# Nanobody recognition of a Salinibacter DUF2442 protein

The target is a DUF2442 domain-containing protein from Salinibacter: MSQTKQRKPRLTRQMLEDELDRARIRRVNVTEDMLTLYLEDGRVVGMPTVWSPRLSKASEAERQNYDIIGHGAGLHWPDLDEHVSVRSILLGRQSAERASEAGTNER

The starting binder is a nanobody of 116 residues: QVQLQESGGGLVQAGGSLRLSCAASGNVTSDMLLGWYRQAPGKEREFVAGIREAPWILADSVKGRFTISRDNAKNTVYLQMNSLKPEDTAVYYCAALDLDTDESYWGQGTQVTVSS

A model of the two together, with the target as the first chain:
């Protein structure tokens, strides 16, 4: 027990990215409030839709009109010009998009 | 300079539940990925769950049984563990990764023991 606490391992972006790059989407559930990705290895990834202004303001028909792309690595909503990947959810694409796409009512 | 403090570990019977908390202090930003790793005796440390500002991810071994959440106002991350199994026995570590600098921070760990 004392040996397991003597040295803390280093977490790196590369180790996380390697884990996320193995992810492949099997099924998606999109609601007004939540985007949920069910991965082929059984993992589940969630993102509240408010994290994406385009998704949160979309009609139900637009939200449900998505394609699974990249052999399961991501999603594309053609009506919204919105892309989401397992990797981008956790690593920050949404932060950049929120900063650059603030005017959700301006289409 | 981030400090992480875990709490909530302990002994529980199989099928039971525990809630781990990780209080983060210091220069914590919304861009940091916060998460949980665990290490059982004789095994390598493994990922359990991660959360950034709002999005989250869970490891396959805990799907449907664990959830992760974050209270951004308190800079506290929670791991709700349900339907616990003896194989969940491990030291659980809170961790933070600054995605801009690759600096990482770790808590001291909290023991979770699940008896059969």

The target site comprises an N-terminal loop and helix (K8 to L20), a strand region (G42 to P48, with M34), and a hydrophobic helical patch (I89, L90 and L91). Numbering runs sequentially along each chain, without an antibody scheme. All structures are predictions, and changes in binding are judged from them by a computational model rather than measured. Each trial edits the parent, the best binder so far.

## The binding loops

Trial 1 changes D to Y at position 102 in CDR3, and the modelled interface deteriorates. Neither the starting binder nor the variant is placed reliably, so contacts offer no explanation.

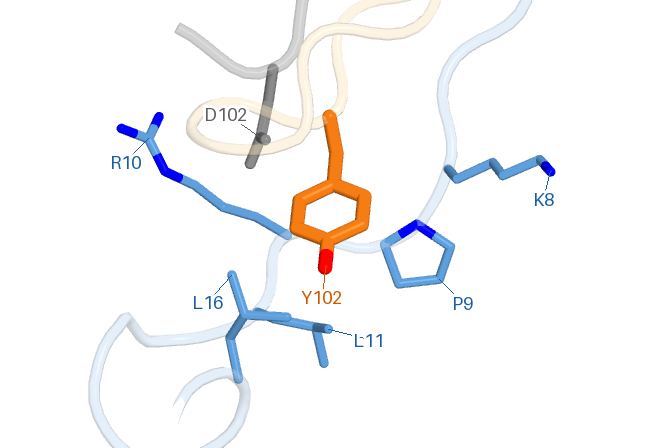
D to Y at position 102, with the old binder laid onto the new pose, shows the old side chain in gray, the new in orange, and target K8 to L11 and L16 in blue. Here and below, any dashes link polar atoms that lie close in one sampled model; the description keeps to bonds found in a majority of the models.

In trial 2, E to R at position 53 in CDR2 also makes the modelled interface deteriorate. The charge is reversed, but both poses are too uncertain to interpret.

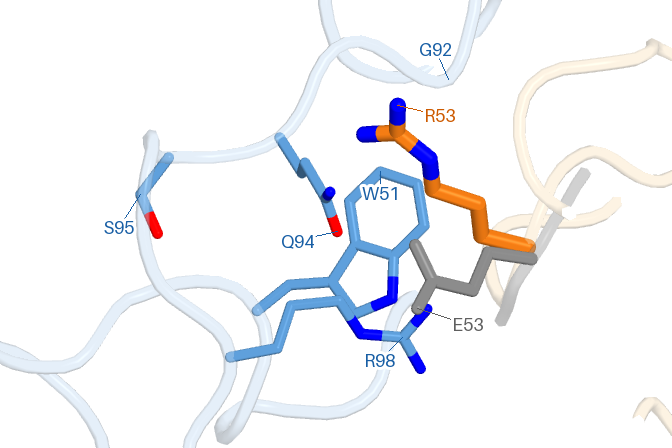
E to R at position 53 is shown with target W51, Q94 and R98.

Trial 3 combines D to Q at position 31 in CDR1 with R to H at position 52 in CDR2. The modelled interface improves greatly, and both edits are kept. A credible pose emerges, in which binder H52 rests against target L90 and L91 and hydrogen bonds to the L90 backbone. Binder Q31 has no lasting contact, but each edit removes a charge and neither can be credited alone.

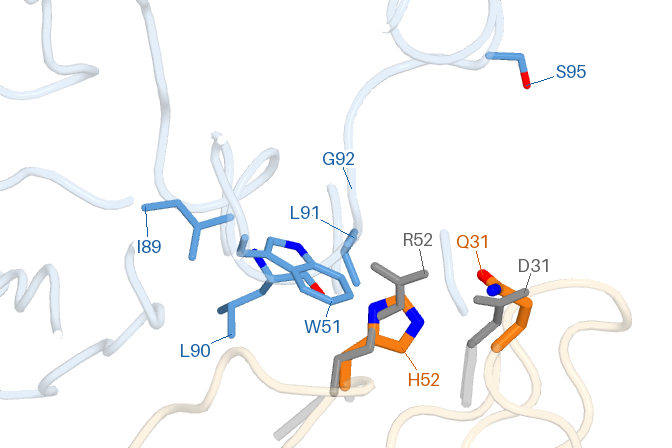
R to H at position 52 and D to Q at position 31 are shown with target W51 and I89 to G92.

## CDR2 and the target strand

Trial 4 repeats E to R at position 53 on the new parent, and the modelled interface deteriorates sharply. Binder E53 lies against target W51, whereas the variant has no dependable pose. Repulsion from target arginines such as R93 is one possible cause.

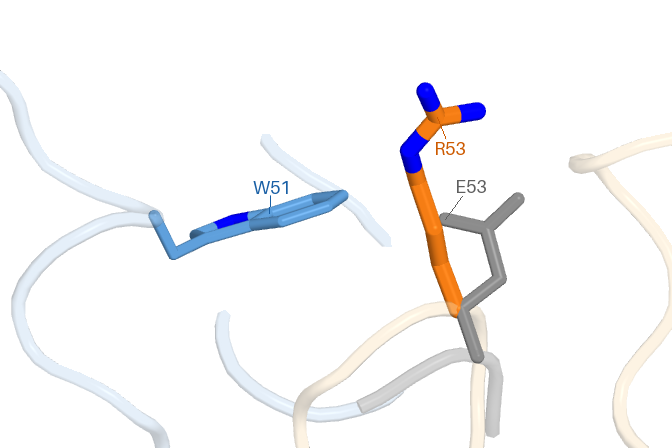
E to R at position 53 is shown with target W51.

With P to A at position 55 in trial 5, the modelled interface improves greatly, giving a new parent. The proline touches target M47, W51 and I89, while alanine keeps only I89. Binder E53 and A54 also leave target W51. Since contacts are lost, the gain may lie in the backbone: without the proline ring, CDR2 could settle more easily along the target strand.

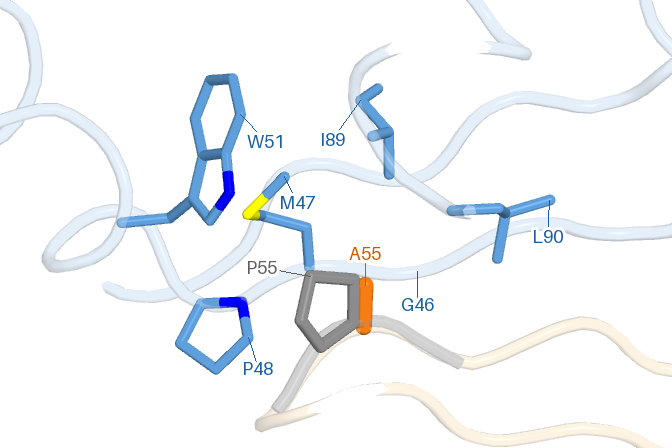
P to A at position 55 is shown with target M47, P48, W51 and I89.

Trial 6 makes the edit L to V at position 58 in CDR2, and the modelled interface deteriorates. Both residues form a backbone-to-backbone hydrogen bond with target V44, leaving the preference for leucine unexplained.

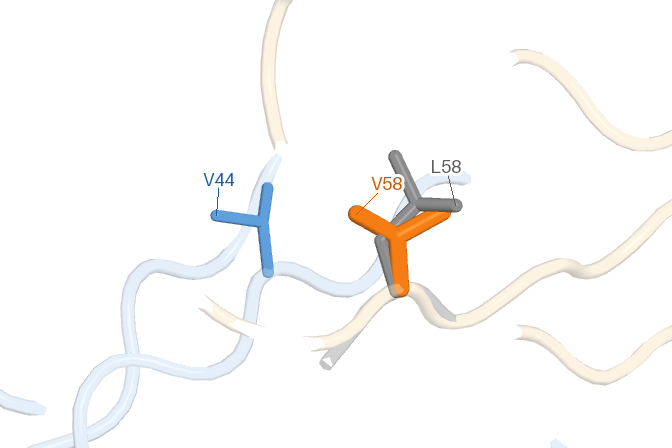
L to V at position 58 is shown with target V44.

## Loops facing the target helices and strand

Trial 7 pairs L to V at position 33 in CDR1 with D to S at position 102. The modelled interface deteriorates markedly. Valine still reaches target L16, but serine only grazes target R13, whereas aspartate contacts T12 and hydrogen bonds with R10 and R13. Binder K63 loses its bond to target G42, and binder W106 leaves target L11. Either edit could be responsible.

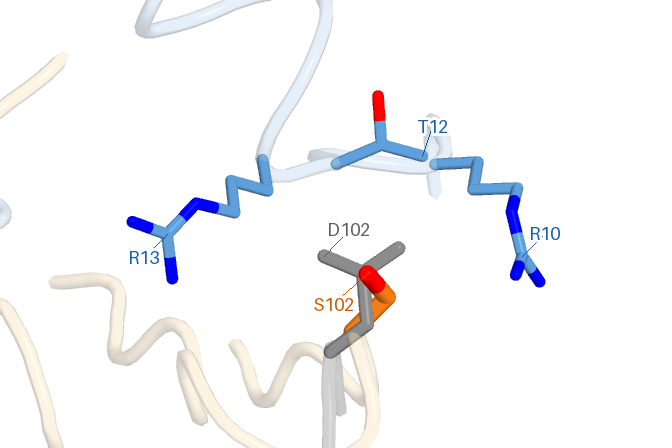
D to S at position 102 is shown with target R10, T12 and R13.

Two CDR3 edits, A to T at position 95 and L to T at position 97, make up trial 8, where the modelled interface deteriorates severely. Position 95 loses a faint contact with target L11, and position 97 trades packing on target T12 for glancing contacts with L11 and R13. Binder D102 and W106 also lose packing. Short, polar threonine may replace leucine poorly, although that edit is not isolated.

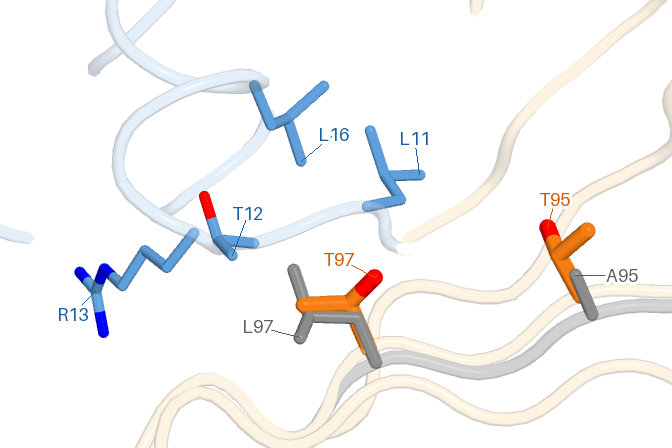
L to T at position 97 and A to T at position 95 are shown with target L11, T12, R13 and L16.

H to I at position 52, in trial 9, leaves the modelled interface essentially unchanged, and the parent stands. Isoleucine cannot make histidine's hydrogen bond but contacts target L90 and Q94. New contacts may compensate: binder Q31 meets target R98, while binder E53 touches target W51 and forms a salt bridge with R93.

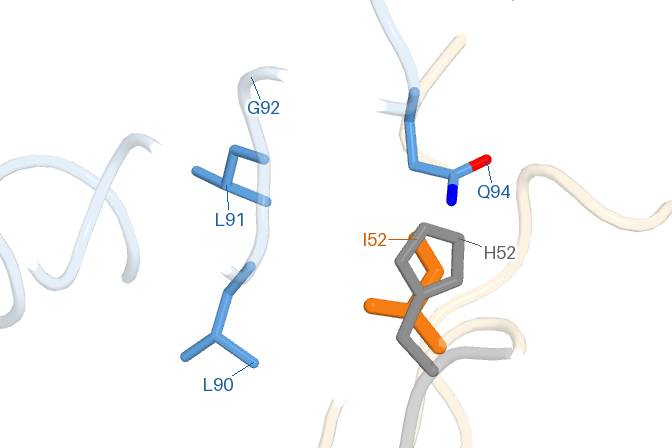
H to I at position 52 is shown with target L90, L91 and Q94.

Trial 10 joins L to V at position 58 with L to F at position 99 in CDR3. The modelled interface deteriorates, as it does with the valine alone. Phenylalanine retains packing on target R13 and L91 but loses the backbone hydrogen bond to R13. New contacts from binder R45 and G107 to target K8 do not rescue the pair.

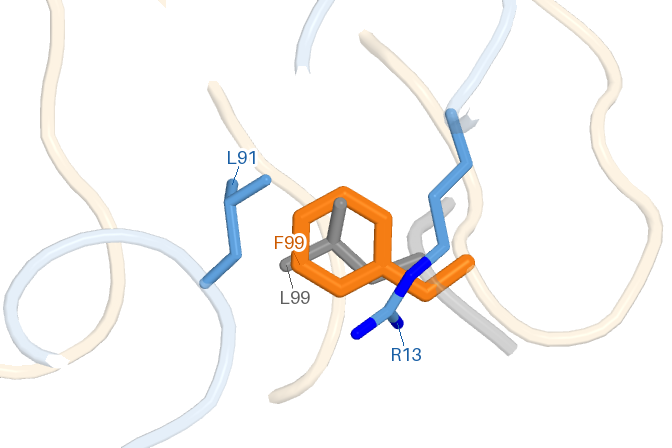
L to F at position 99 is shown with target R13 and L91.

When trial 11 revisits D to Y at position 102, the modelled interface deteriorates sharply. Tyrosine lies against target R13 and L16 but gives up the T12 contact and the hydrogen bonds with R10 and R13. Binder L97 also leaves target T12, and binder L99 loses its bond to R13, suggesting that the bulky ring displaces CDR3.

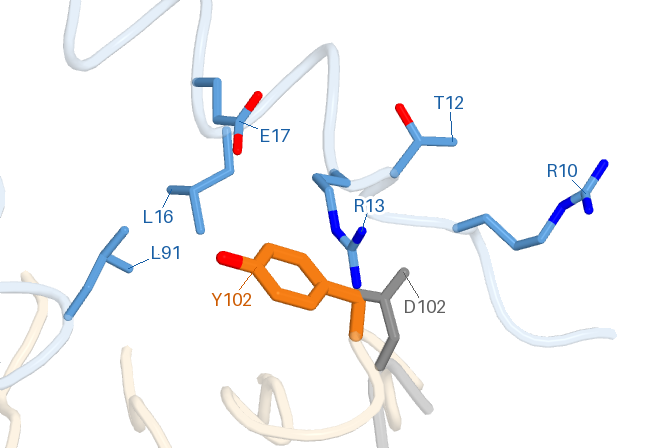
D to Y at position 102 is shown with target R10, T12, R13 and L16.

Trial 12 introduces I to V at position 57 and L to G at position 58, and the modelled interface deteriorates severely. In the parent, I57 nestles against target R43, V45 and L90, while binder L58 pairs with the target V44 backbone. The variant cannot be placed with confidence. Reduced hydrophobic bulk and a flexible glycine may together loosen this strand pairing.

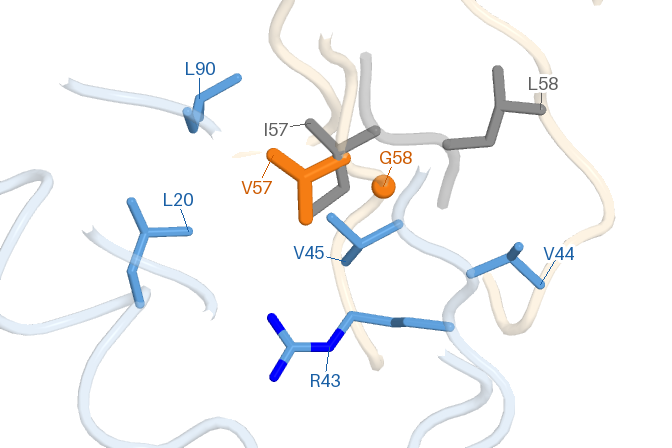
I to V at position 57 and L to G at position 58 are shown with target R43, V44, V45 and L90.

## The surface around target L16 and L90

In trial 13, L to Y at position 33 improves the modelled interface and is carried forward. Both side chains contact target L16. Binder L97 gains target L11 and R13, while binder Y37 and W106 release L11. The larger ring plausibly fills the space beside L16 better and adjusts how CDR3 sits.

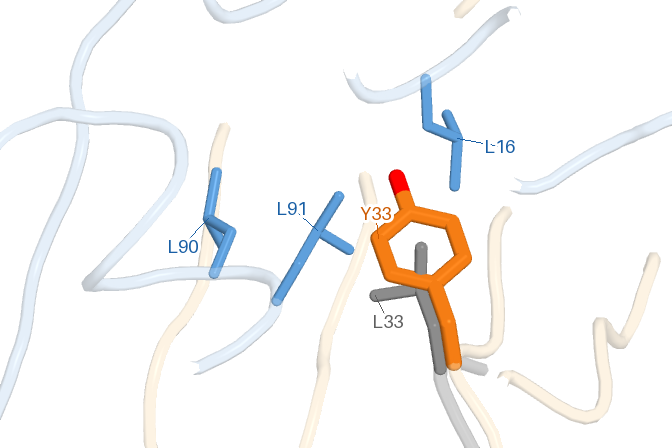
L to Y at position 33 is shown with target L16, L90 and L91.

Trial 14 restores a starting residue through H to R at position 52. The modelled interface holds about level, so histidine stays. Arginine covers target L90 and L91 without the hydrogen bond, which again appears dispensable. This hints that Q31 in the binder matters in trial 3, although the parent has since changed.

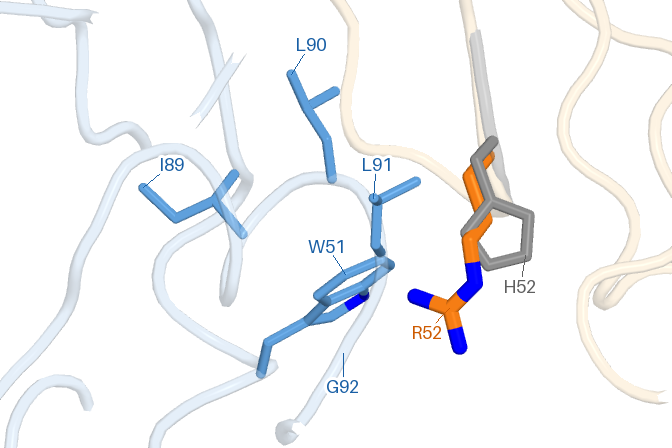
H to R at position 52 is shown with target W51 and I89 to G92.

After Y to F at position 33 in trial 15, the modelled interface is much the same, and tyrosine is retained. Phenylalanine still meets target L16. Binder Y37 and W106 regain target L11 as binder L97 loses target R13. The ring therefore seems to matter more than its hydroxyl.

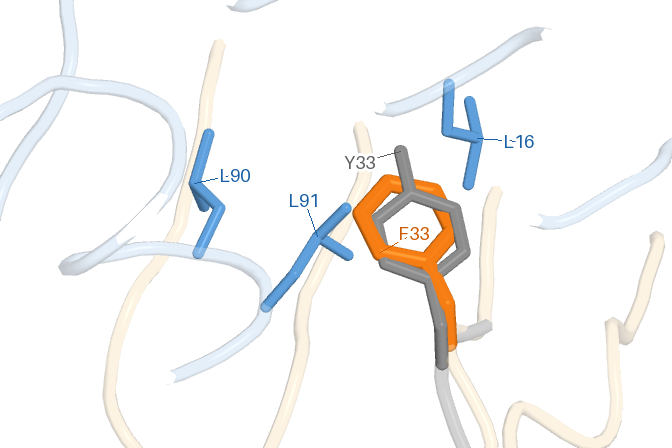
Y to F at position 33 is shown with target L16, L90 and L91.

## CDR2 and CDR3 across the site

Trial 16 couples W to S at position 56 with L to Y at position 97, and the modelled interface deteriorates greatly. Serine keeps the backbone bond to target G46 but loses tryptophan's packing across M34, V44, V45 and G46. Tyrosine preserves leucine's contacts and bonds to the target R13 backbone. Binder D102 exchanges its own bond there, and its T12 contact, for a salt bridge with R13. Losing the indole is a plausible cause, but the edits are not separated.

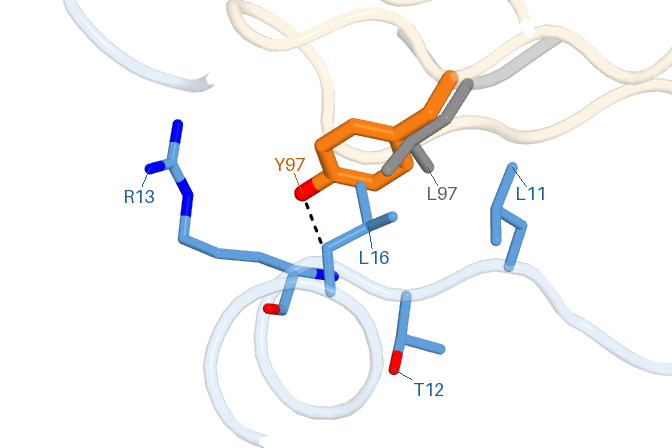
L to Y at position 97 is shown with target L11, T12, R13 and L16.

For I to V at position 57 with L to Y at position 99, in trial 17, the modelled interface deteriorates markedly. Valine keeps isoleucine's partners, though perhaps less snugly. Tyrosine adds target L16 but loses the backbone hydrogen bond to target R13, as phenylalanine does in trial 10. Binder L97 also leaves R13. Either edit may contribute.

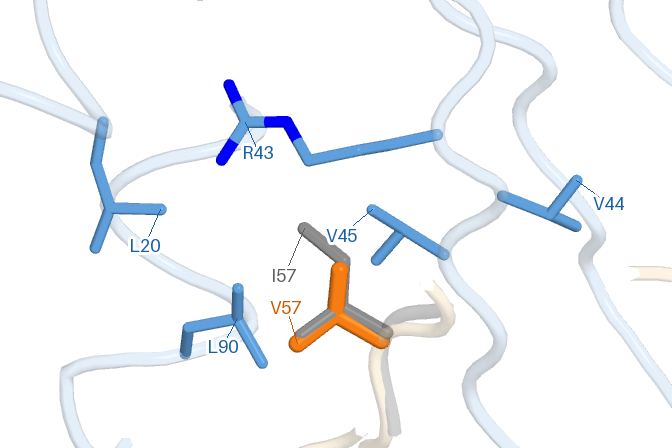
I to V at position 57 is shown with target R43, V45 and L90.

## The interface as a whole

The best design comes from trial 13 and carries Q31, Y33, H52 and A55: QVQLQESGGGLVQAGGSLRLSCAASGNVTSQMYLGWYRQAPGKEREFVAGIHEAAWILADSVKGRFTISRDNAKNTVYLQMNSLKPEDTAVYYCAALDLDTDESYWGQGTQVTVSS

Its modelled interface is confidently placed and greatly improved over the start.

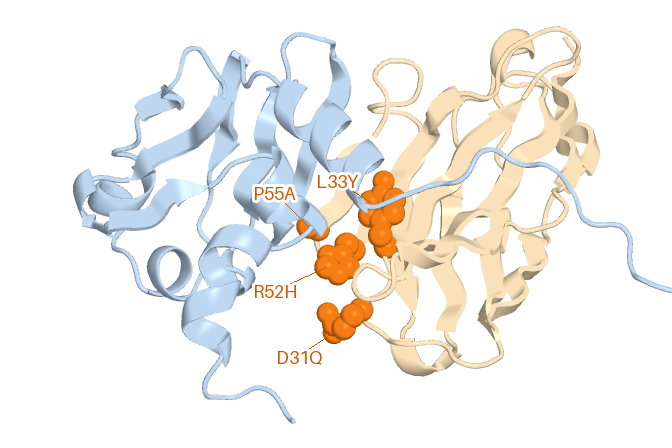
The whole final complex is shown with the target in pale blue, the binder in pale orange, and side chains that differ from the start as orange spheres.

The predictions favor a binder that engages both the target's strand and its N-terminal segment. In CDR2, binder W56 and L58 pair with the backbone of target G46 and V44, while binder W56 and I57 supply large hydrophobic side chains. In CDR3, leucines at 97 and 99 and a compact aspartate at 102 fit along target L11 to L16, supported by binder S104 and W106.

Elsewhere on the binder, the predictions favor an aromatic ring at 33, alanine over proline at 55, and leucine over valine at 58. Position 52 tolerates histidine, isoleucine or arginine, all of which reach target L90. Arginine at 53 and tyrosine at 102 are disfavored. On the weaker evidence of paired edits, so are smaller side chains at 56 and 57, threonine or tyrosine at 97, aromatic rings at 99, and serine at 102.